Side chain swaps in a minibinder for a bacterial sulfotransferase domain

The target is a bacterial sulfotransferase domain-containing protein.

Target sequence: MNIFMVSIPHTGTNLLLNILKATGLPDWTLAEPQEGIHHGHVMDAYLAERFDCPIVSPLRHPHVTEISWRKRDKDTTEMCEGFRVLANLDPIVVPVDSPQRDKHLKDAGKKLKLELTSEWPVTNSIGNWALIWRDITPSQQVKELTDEIQPFIQRYY

Starting binder sequence: MIKWMGVLVRFEPLDGSRRYKYDVLALRYDPEEGFAELFDRSEREWERLEGVRPGSSEEEVREAAEKHLRKVAARNGYELTKISFSKVLED

In silico complex, binder last:
């Protein structure tokens, strides 16, 4: 079975990859090159047509993602472009920082015909990911992005 | 040998709305057999590009893809306002 995981950097890539690997599917880079979990950047999503396989993606709220990108001096214009492509692609989504993450993980498992489970990261902070992103003042660029793709975002938050 | 490229596009509606579309489309081509195709995600079909023949260069394939996408955009009420191509991957 082939699955293509795409991601925008710093949106829970390793977390979702580990959830998928825990089902027993081989990581393509560590196993036979034809079968298993393929993964790449959201801009690599066109490769799903080469493998004729479902696309899955982690999601982290754009307000929170911006903090991670700015902390690393990364170009948030590229982040926003990735989110726009992701919203249009509309893959199977696991929103790792959402209050609804368990529901969406279960739904993703149904679509992939896999049993997906996660031990979500524990924090000593305020504890509610939805409240965390709500307390963040985004840049104007990221506010405009979030408003533009709000129909996509609101499905998961 | 089949070669692959991702084609990043931005379509802007001609009607003045701001419902832009961003996509990364699959382009596959065979320079020896002389064909190239773009995947139409909405129809789930490969569409053959015009003007590609045996020996066509990578640049000629990119030009054929852009020409095709401008026609498709116009037919559907859009303008192609951004296009870029990934590195070529071999099958």
């Amino acid at each position: 079975m082939n699955i293509f995981m795409v991601s925008i950097p710093h949106t829970g890539t390793n977390l979702l990859l580990n959830i998928l690997k825990a089902t027993g599917l081989p990581d393509w880079t560590l196993a036979e090159p034809q079968e298993g979990i393929h993964h790449g950047h959201v801009m690599d999503a066109y490769l799903a047509e080469r493998f004729d396989c479902p696309i899955v993606s982690p999601l982290r709220h754009p307000h929170v993602t911006e903090i991670s990108w700015r902390k690393r001096d990364k170009d948030t214009t590229e982040m926003c472009e990735g989110f726009r492509v992701l919203a249009n692609l509309d893959p199977i989504v696991v929103p790792v920082d959402s209050p609804q993450r368990d529901k969406h993980l279960k739904d993703a498992g149904k679509k992939l015909k896999l049993e997906l489970t996660s031990e979500w990261p524990v924090t000593n902070s305020i504890g509610n990911w939805a409240l965390i992103w709500r307390d963040i003042t985004p840049s104007q660029q990221v506010k405009e992005l979030t408003d533009e793709i709000q129909p996509f975002i609101q499905r998961y938050y | 040998m089949i070669k692959w490229m991702g084609v990043l596009v931005r379509f802007e509606p001609l009607d003045g709305s701001r419902r832009y579309k961003y996509d990364v489309l699959a382009l596959r081509y065979d320079p020896e057999e002389g064909f190239a195709e773009l995947f139409d995600r909405s129809e789930r079909e490969w569409e053959r590009l015009e003007g590609v023949r045996p020996g066509s260069s990578e640049e000629e394939v990119r030009e054929a893809a852009e020409k095709h996408l401008r026609k498709v955009a116009a037919r559907n009420g859009y303008e192609l306002t951004k296009i870029s191509f990934s590195k070529v991957l071999e099958d």

All structures and binding effects here are model predictions, and experiments might show something different.

Would you keep, cut or shrug at the binder swaps R41Q and R44K? Cut them; predicted binding worsens sharply. Loop residue R41 grazes the target's E49 and L89, strand residue R44 grazes E49, and neither replacement holds a steady contact. Losing positive charge and reach near an acidic residue may matter, though such faint contacts explain little. The starting design remains the running best.

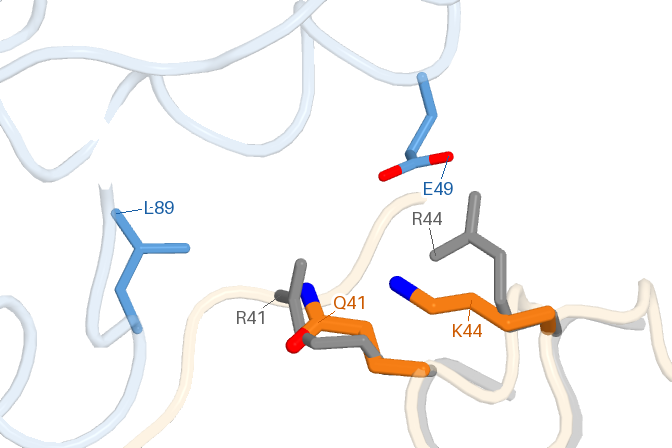
R41Q and R44K near target E49 and L89, with old side chains gray, new ones orange and target residues blue. Dashes in these pictures mark polar contacts in a single prediction; a bond that most other predictions lack is treated as absent in the text.

How should V24M with L89N compare with the running best? Binding is likely impaired. On the binder's second strand, methionine packs against the target's M43 and Y46 as valine does. In the tail, N89 trades leucine's packing on target L47 for a hydrogen bond to Y46, and binder E90 loses its backbone bond to target R50. The polar contact may be a poor substitute for the hydrophobic one.

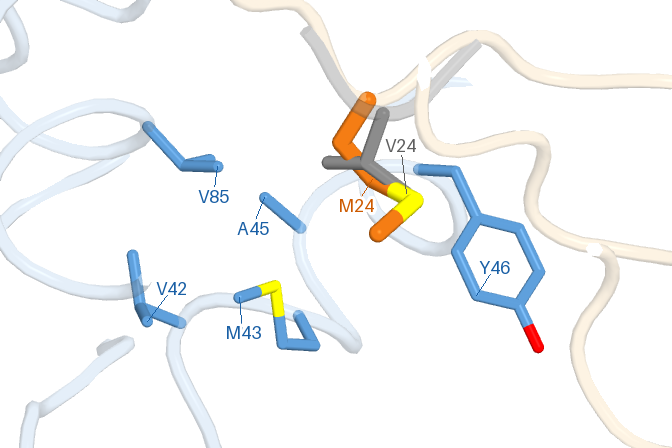
V24M beside target M43, Y46 and V85.

Are K21S and V24H likely to hurt the interaction? Yes, badly, in the prediction: the variant has no reliable bound pose. K21 only brushes the target's N88, whereas V24 rests on its M43 and Y46. A bulky, polar histidine plausibly suits that greasy patch poorly, although the two swaps cannot be separated.

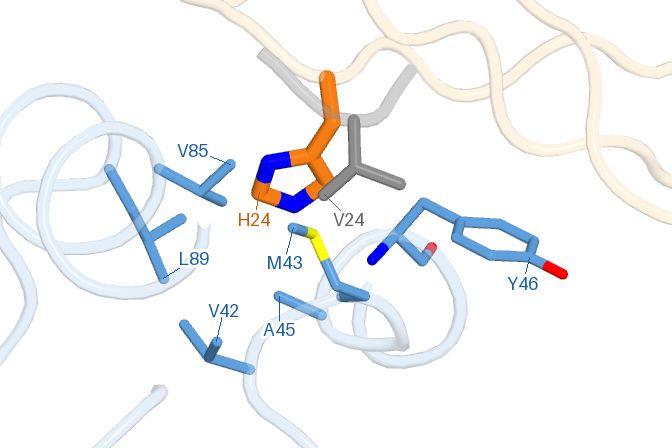
V24H among target M43, Y46, V85 and L89.

What is your call on D23T with E90Q? Cut; modelled binding worsens. D23, on the second strand, hydrogen bonds to the target's N88, which threonine hardly reaches. The backbone bond from position 90 to target R50 also fades. Binder Y20 gains packing and a hydrogen bond with target R84, apparently too little to compensate.

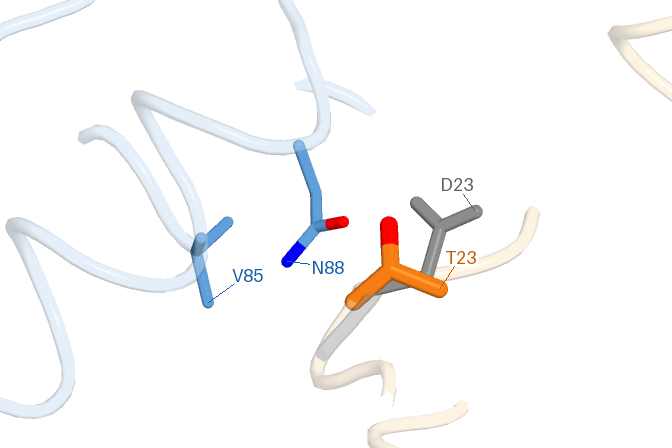
D23T beside target V85 and N88.

What do you expect from A26V and R41K? Binding is likely much impaired, and the model cannot place the binder with confidence. A26, also on the second strand, fits against the target's Y46 and E49, where a branched valine may be too crowded. Shortening R41, at the fringe of the interface, could contribute too.

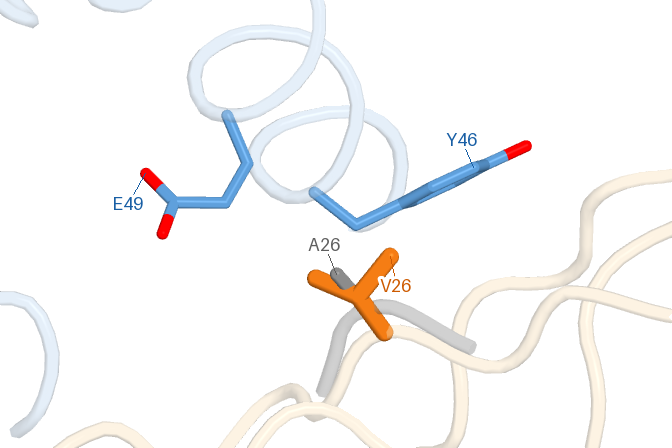
A26V against target Y46 and E49.

Would Y22E and D91P harm binding? Yes, the predicted harm is large, with no dependable pose. Strand residue Y22 lies against the target's R84 and V85 and bonds to N88 through its backbone, while terminal D91 forms a salt bridge with target R50. The variant removes both an aromatic surface and an acidic side chain, and either could matter.

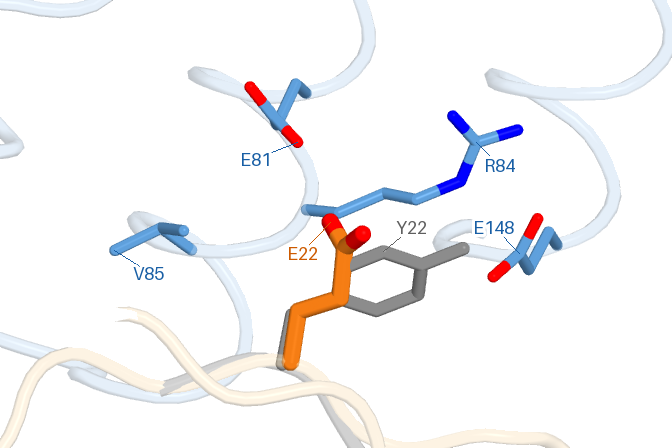
Y22E, laid onto the earlier design's pose, near target E81, R84, V85 and E148.

Should we keep or cut M5V and L8Y, both on the binder's first strand? Keep them; predicted binding improves, and this variant becomes the running best. Position 5 just grazes the target's Y46 either way. Y8 packs on target M43 as leucine does, perhaps offering a broader surface. The contacts do not settle the cause, since binder K82's salt bridge to target E81 and E90's backbone bond to R50 both drop out.

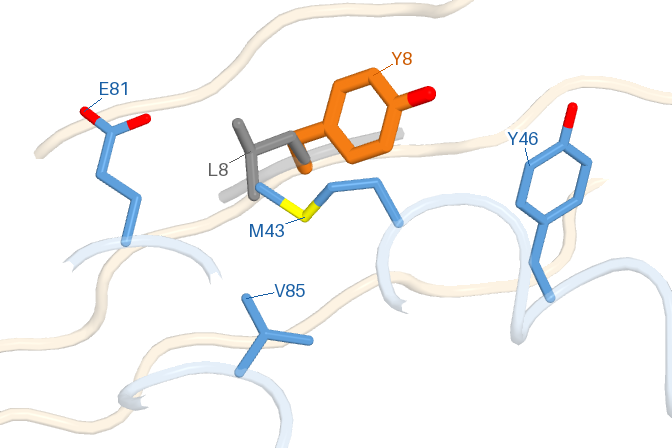
L8Y near target M43, Y46, E81 and V85.

Where do W4Y and V24I stand against the new running best? Binding is likely weaker. W4, on the first strand, spans the target's E49 and R50, but the smaller tyrosine covers only R50. Isoleucine keeps valine's contacts and adds target V85, so the lost tryptophan coverage is the more visible suspect.

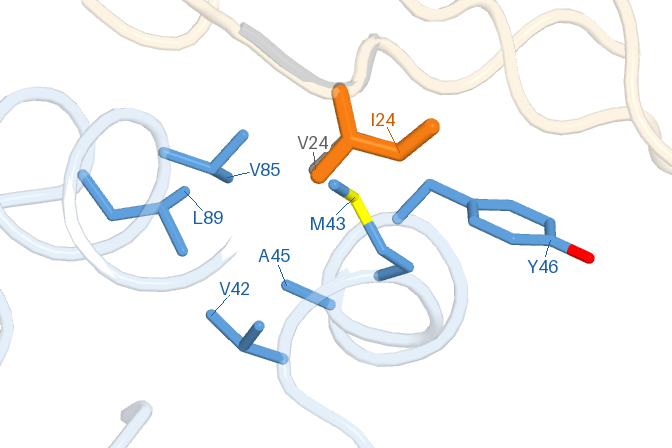
V24I among target M43, Y46 and V85.

Could you say whether L25I and E45R hurt the interaction? No, they are predicted to help, and both carry forward. Position 25, on the second strand, only skims the target's Y46 before and after, and position 45, on the fourth, makes no steady contact. Binder R41, however, gains a salt bridge with target E49. The effect may be indirect, with the extra positive charge suiting an acidic neighborhood.

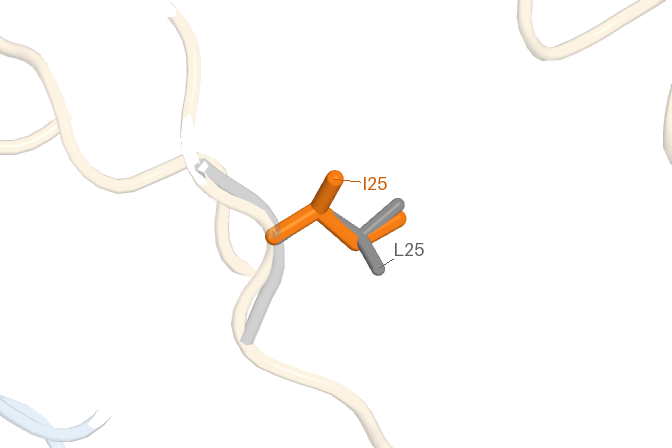
L25I, with no target residue close enough to be drawn.

Keep, cut or indifferent on A26E with K82R? Cut; predicted binding falls steeply and no convincing pose emerges. Glutamate brings bulk and negative charge to the spot where alanine meets the target's Y46 and acidic E49. K82, on the fifth strand, pairs with target E81 in some models, and arginine preserves its charge, so position 26 seems the likelier problem.

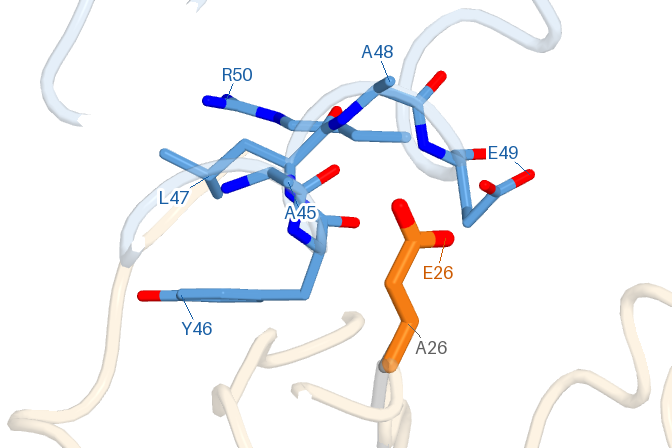
A26E, laid onto the earlier design's pose, near target Y46, E49 and R50.

What outcome would you forecast for G6R with Y22E? Binding is likely far weaker, again without a trustworthy pose. G6, on the first strand, sits at the edge of the target's Y46, where a long arginine may not fit. Y22E once more removes the ring lying on target R84, but it has company both times, so its share is uncertain.

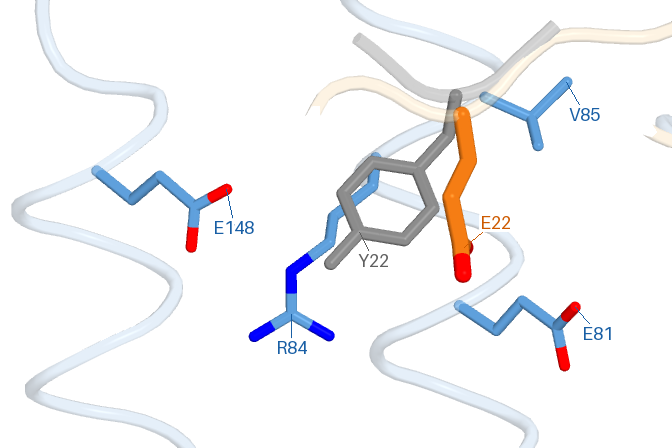
Y22E, laid onto the earlier design's pose, beside target E81, R84, V85 and E148.

Do K21I and L89V damage binding? No, the prediction improves, making this variant the running best. Position 21 still only brushes the target's N88, and the binder's V89 packs on target L47 as leucine does. Unlike asparagine, valine keeps that contact hydrophobic, but the unchanged contacts do not explain the gain.

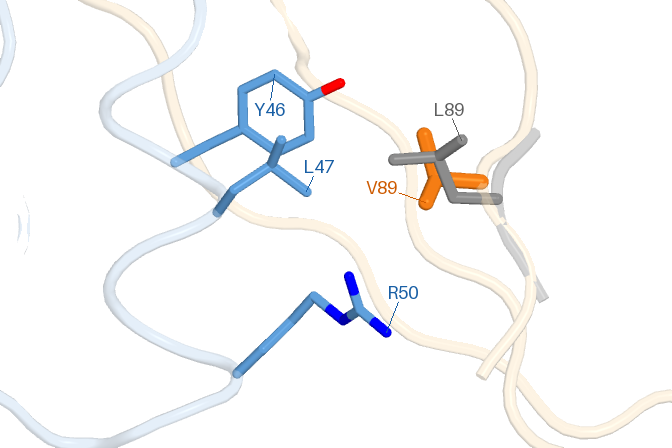
L89V near target Y46, L47 and R50.

How would you call A26T and F39N? Cut; expected binding worsens. T26 keeps alanine's packing and adds a hydrogen bond to the backbone of the target's Y46, and binder S86 gains packing on that tyrosine. On the third strand, N39 still meets target E49, though without phenylalanine's broad ring. The smaller surface there, or crowding at 26, may outweigh the additions.

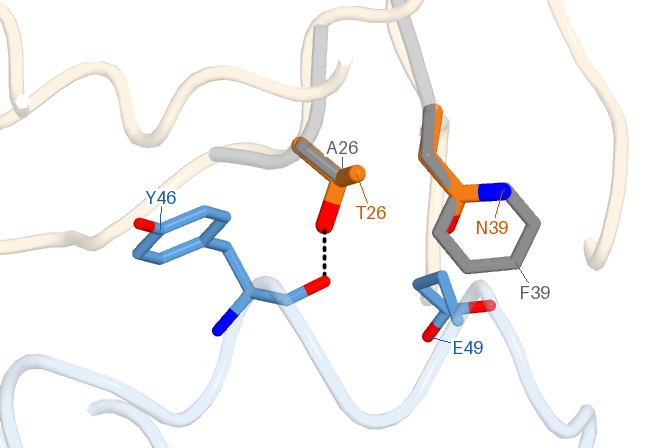
A26T and F39N beside target Y46 and E49.

How do I21Q and Y22F measure up to the running best? Binding is likely much impaired. Position 21 remains marginal to the target's N88. F22 keeps the packing on target R84, but the backbone bond to N88 disappears. Since the tyrosine hydroxyl does not make that bond, the pair may shift the strand slightly.

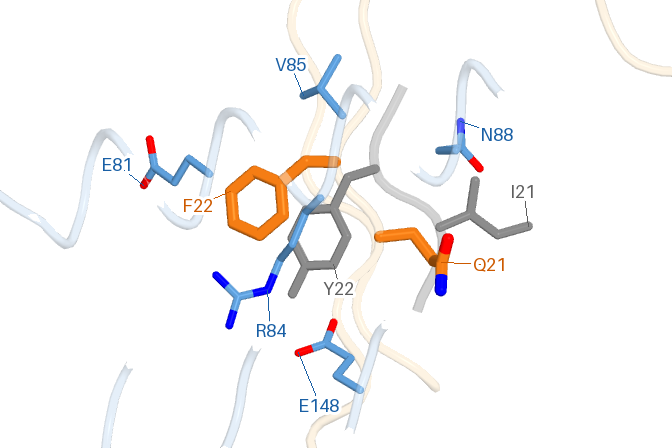
Y22F and I21Q near target E81, R84, N88 and E148.

Will V5A and Y22G hurt? Yes, greatly, according to the model. Position 5 stays peripheral to the target's Y46, while glycine at 22 only skims R84, V85 and N88. Binder Y20 moves in against R84, but V89 loses target L47. Both swaps favor a strand less than the residues they replace, so the sheet may suffer too.

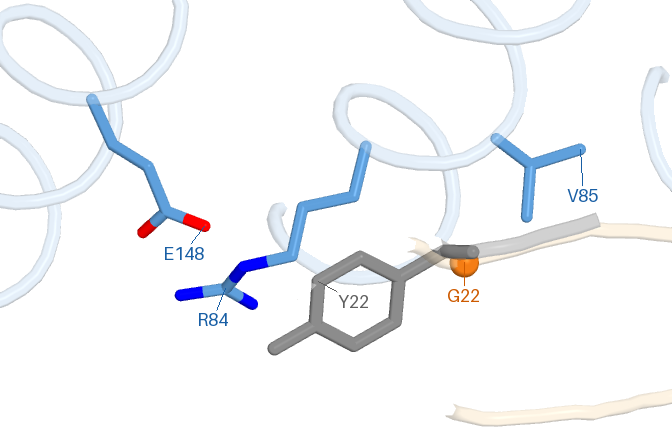
Y22G near target R84, V85 and E148.

Is the pair W4S and V5I one to keep or cut? Cut; predicted binding worsens greatly. Serine scarcely reaches the target's R50 and gives up E49, while I5 grazes target Y46 much as valine does. Together with W4Y, this suggests that position 4 needs a large ring.

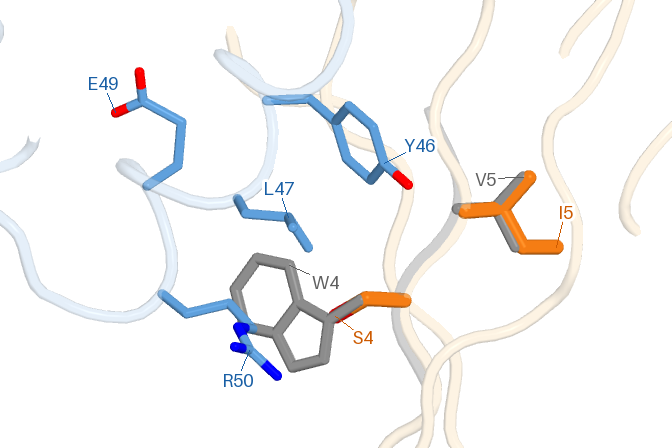
W4S and V5I near target Y46, L47, E49 and R50.

What is the outlook for G6P with S86E? Binding is likely severely impaired, with no settled pose. Proline lacks the backbone hydrogen a strand uses for pairing and may distort the sheet near the target's Y46. In the binder's tail, glutamate replaces a small serine that hydrogen bonds to that same tyrosine.

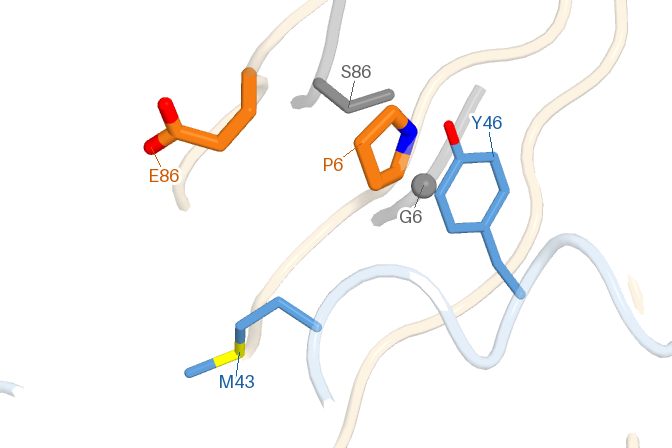
G6P and S86E near target M43 and Y46.

Are V24P and S86D likely to harm the interaction? Yes, the predicted loss is large. Proline at 24 leaves the target's Y46 for its V85 and L89. D86 retains serine's hydrogen bond to Y46 but sits close to target D44, a probable repulsion. Binder Y8 gains a bond to the backbone of target M43, while V89 loses L47.

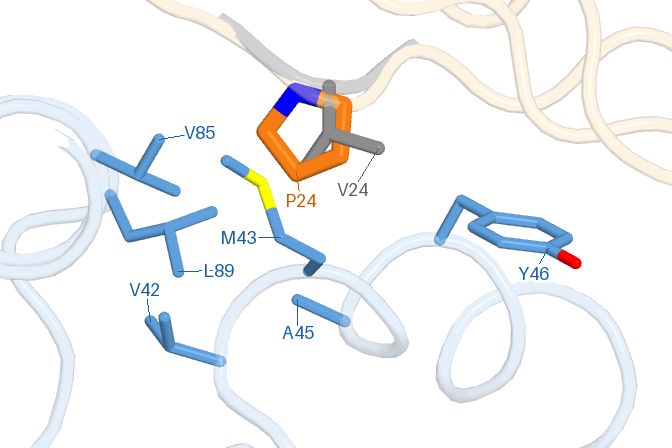
V24P among target M43, Y46, V85 and L89.

The best design overall carries M5V, L8Y, K21I, L25I, E45R and L89V. It has a confidently modelled interface and is predicted to bind far better than the start.

Final binder sequence: MIKWVGVYVRFEPLDGSRRYIYDVIALRYDPEEGFAELFDRSERRWERLEGVRPGSSEEEVREAAEKHLRKVAARNGYELTKISFSKVVED

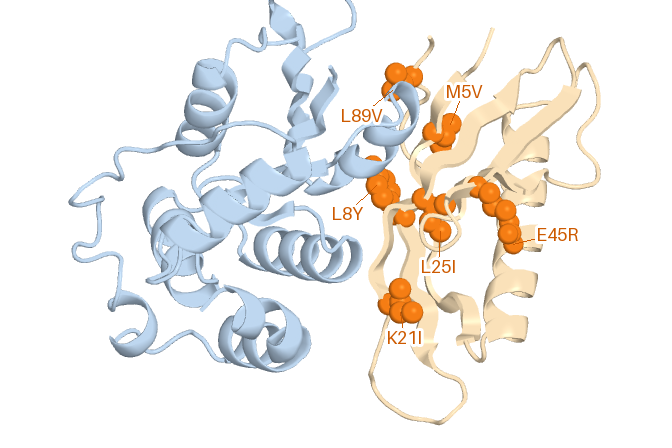
The whole final complex, with the target pale blue, the binder pale orange and side chains that differ from the start as orange spheres.

The predictions favor a binder whose sheet covers the target's helical surface from M43 to R50 and reaches across to R84 and N88. Around target Y46, they favor a compact hydrophobic V24, a tiny A26 and a hydrogen-bonding S86, with Y8 on neighboring M43. Broad aromatic rings suit the long charged side chains: binder W4 covers E49 and R50, F39 and W46 meet E49, and Y22 lies on R84. The backbone of Y22 and residue D23 hydrogen bond to target N88.

At the edges, binder V89 gives target L47 a nonpolar partner, D91 pairs with R50, R44 pairs with D52, and R41 ends up packing on target L89. The models disfavor variants that shrink the aromatic rings, enlarge positions 6 or 26, put proline in the strands, or bring acids near the target's D44 and E49. Because every swap comes in a pair, these preferences are inferences about positions that are never tested alone.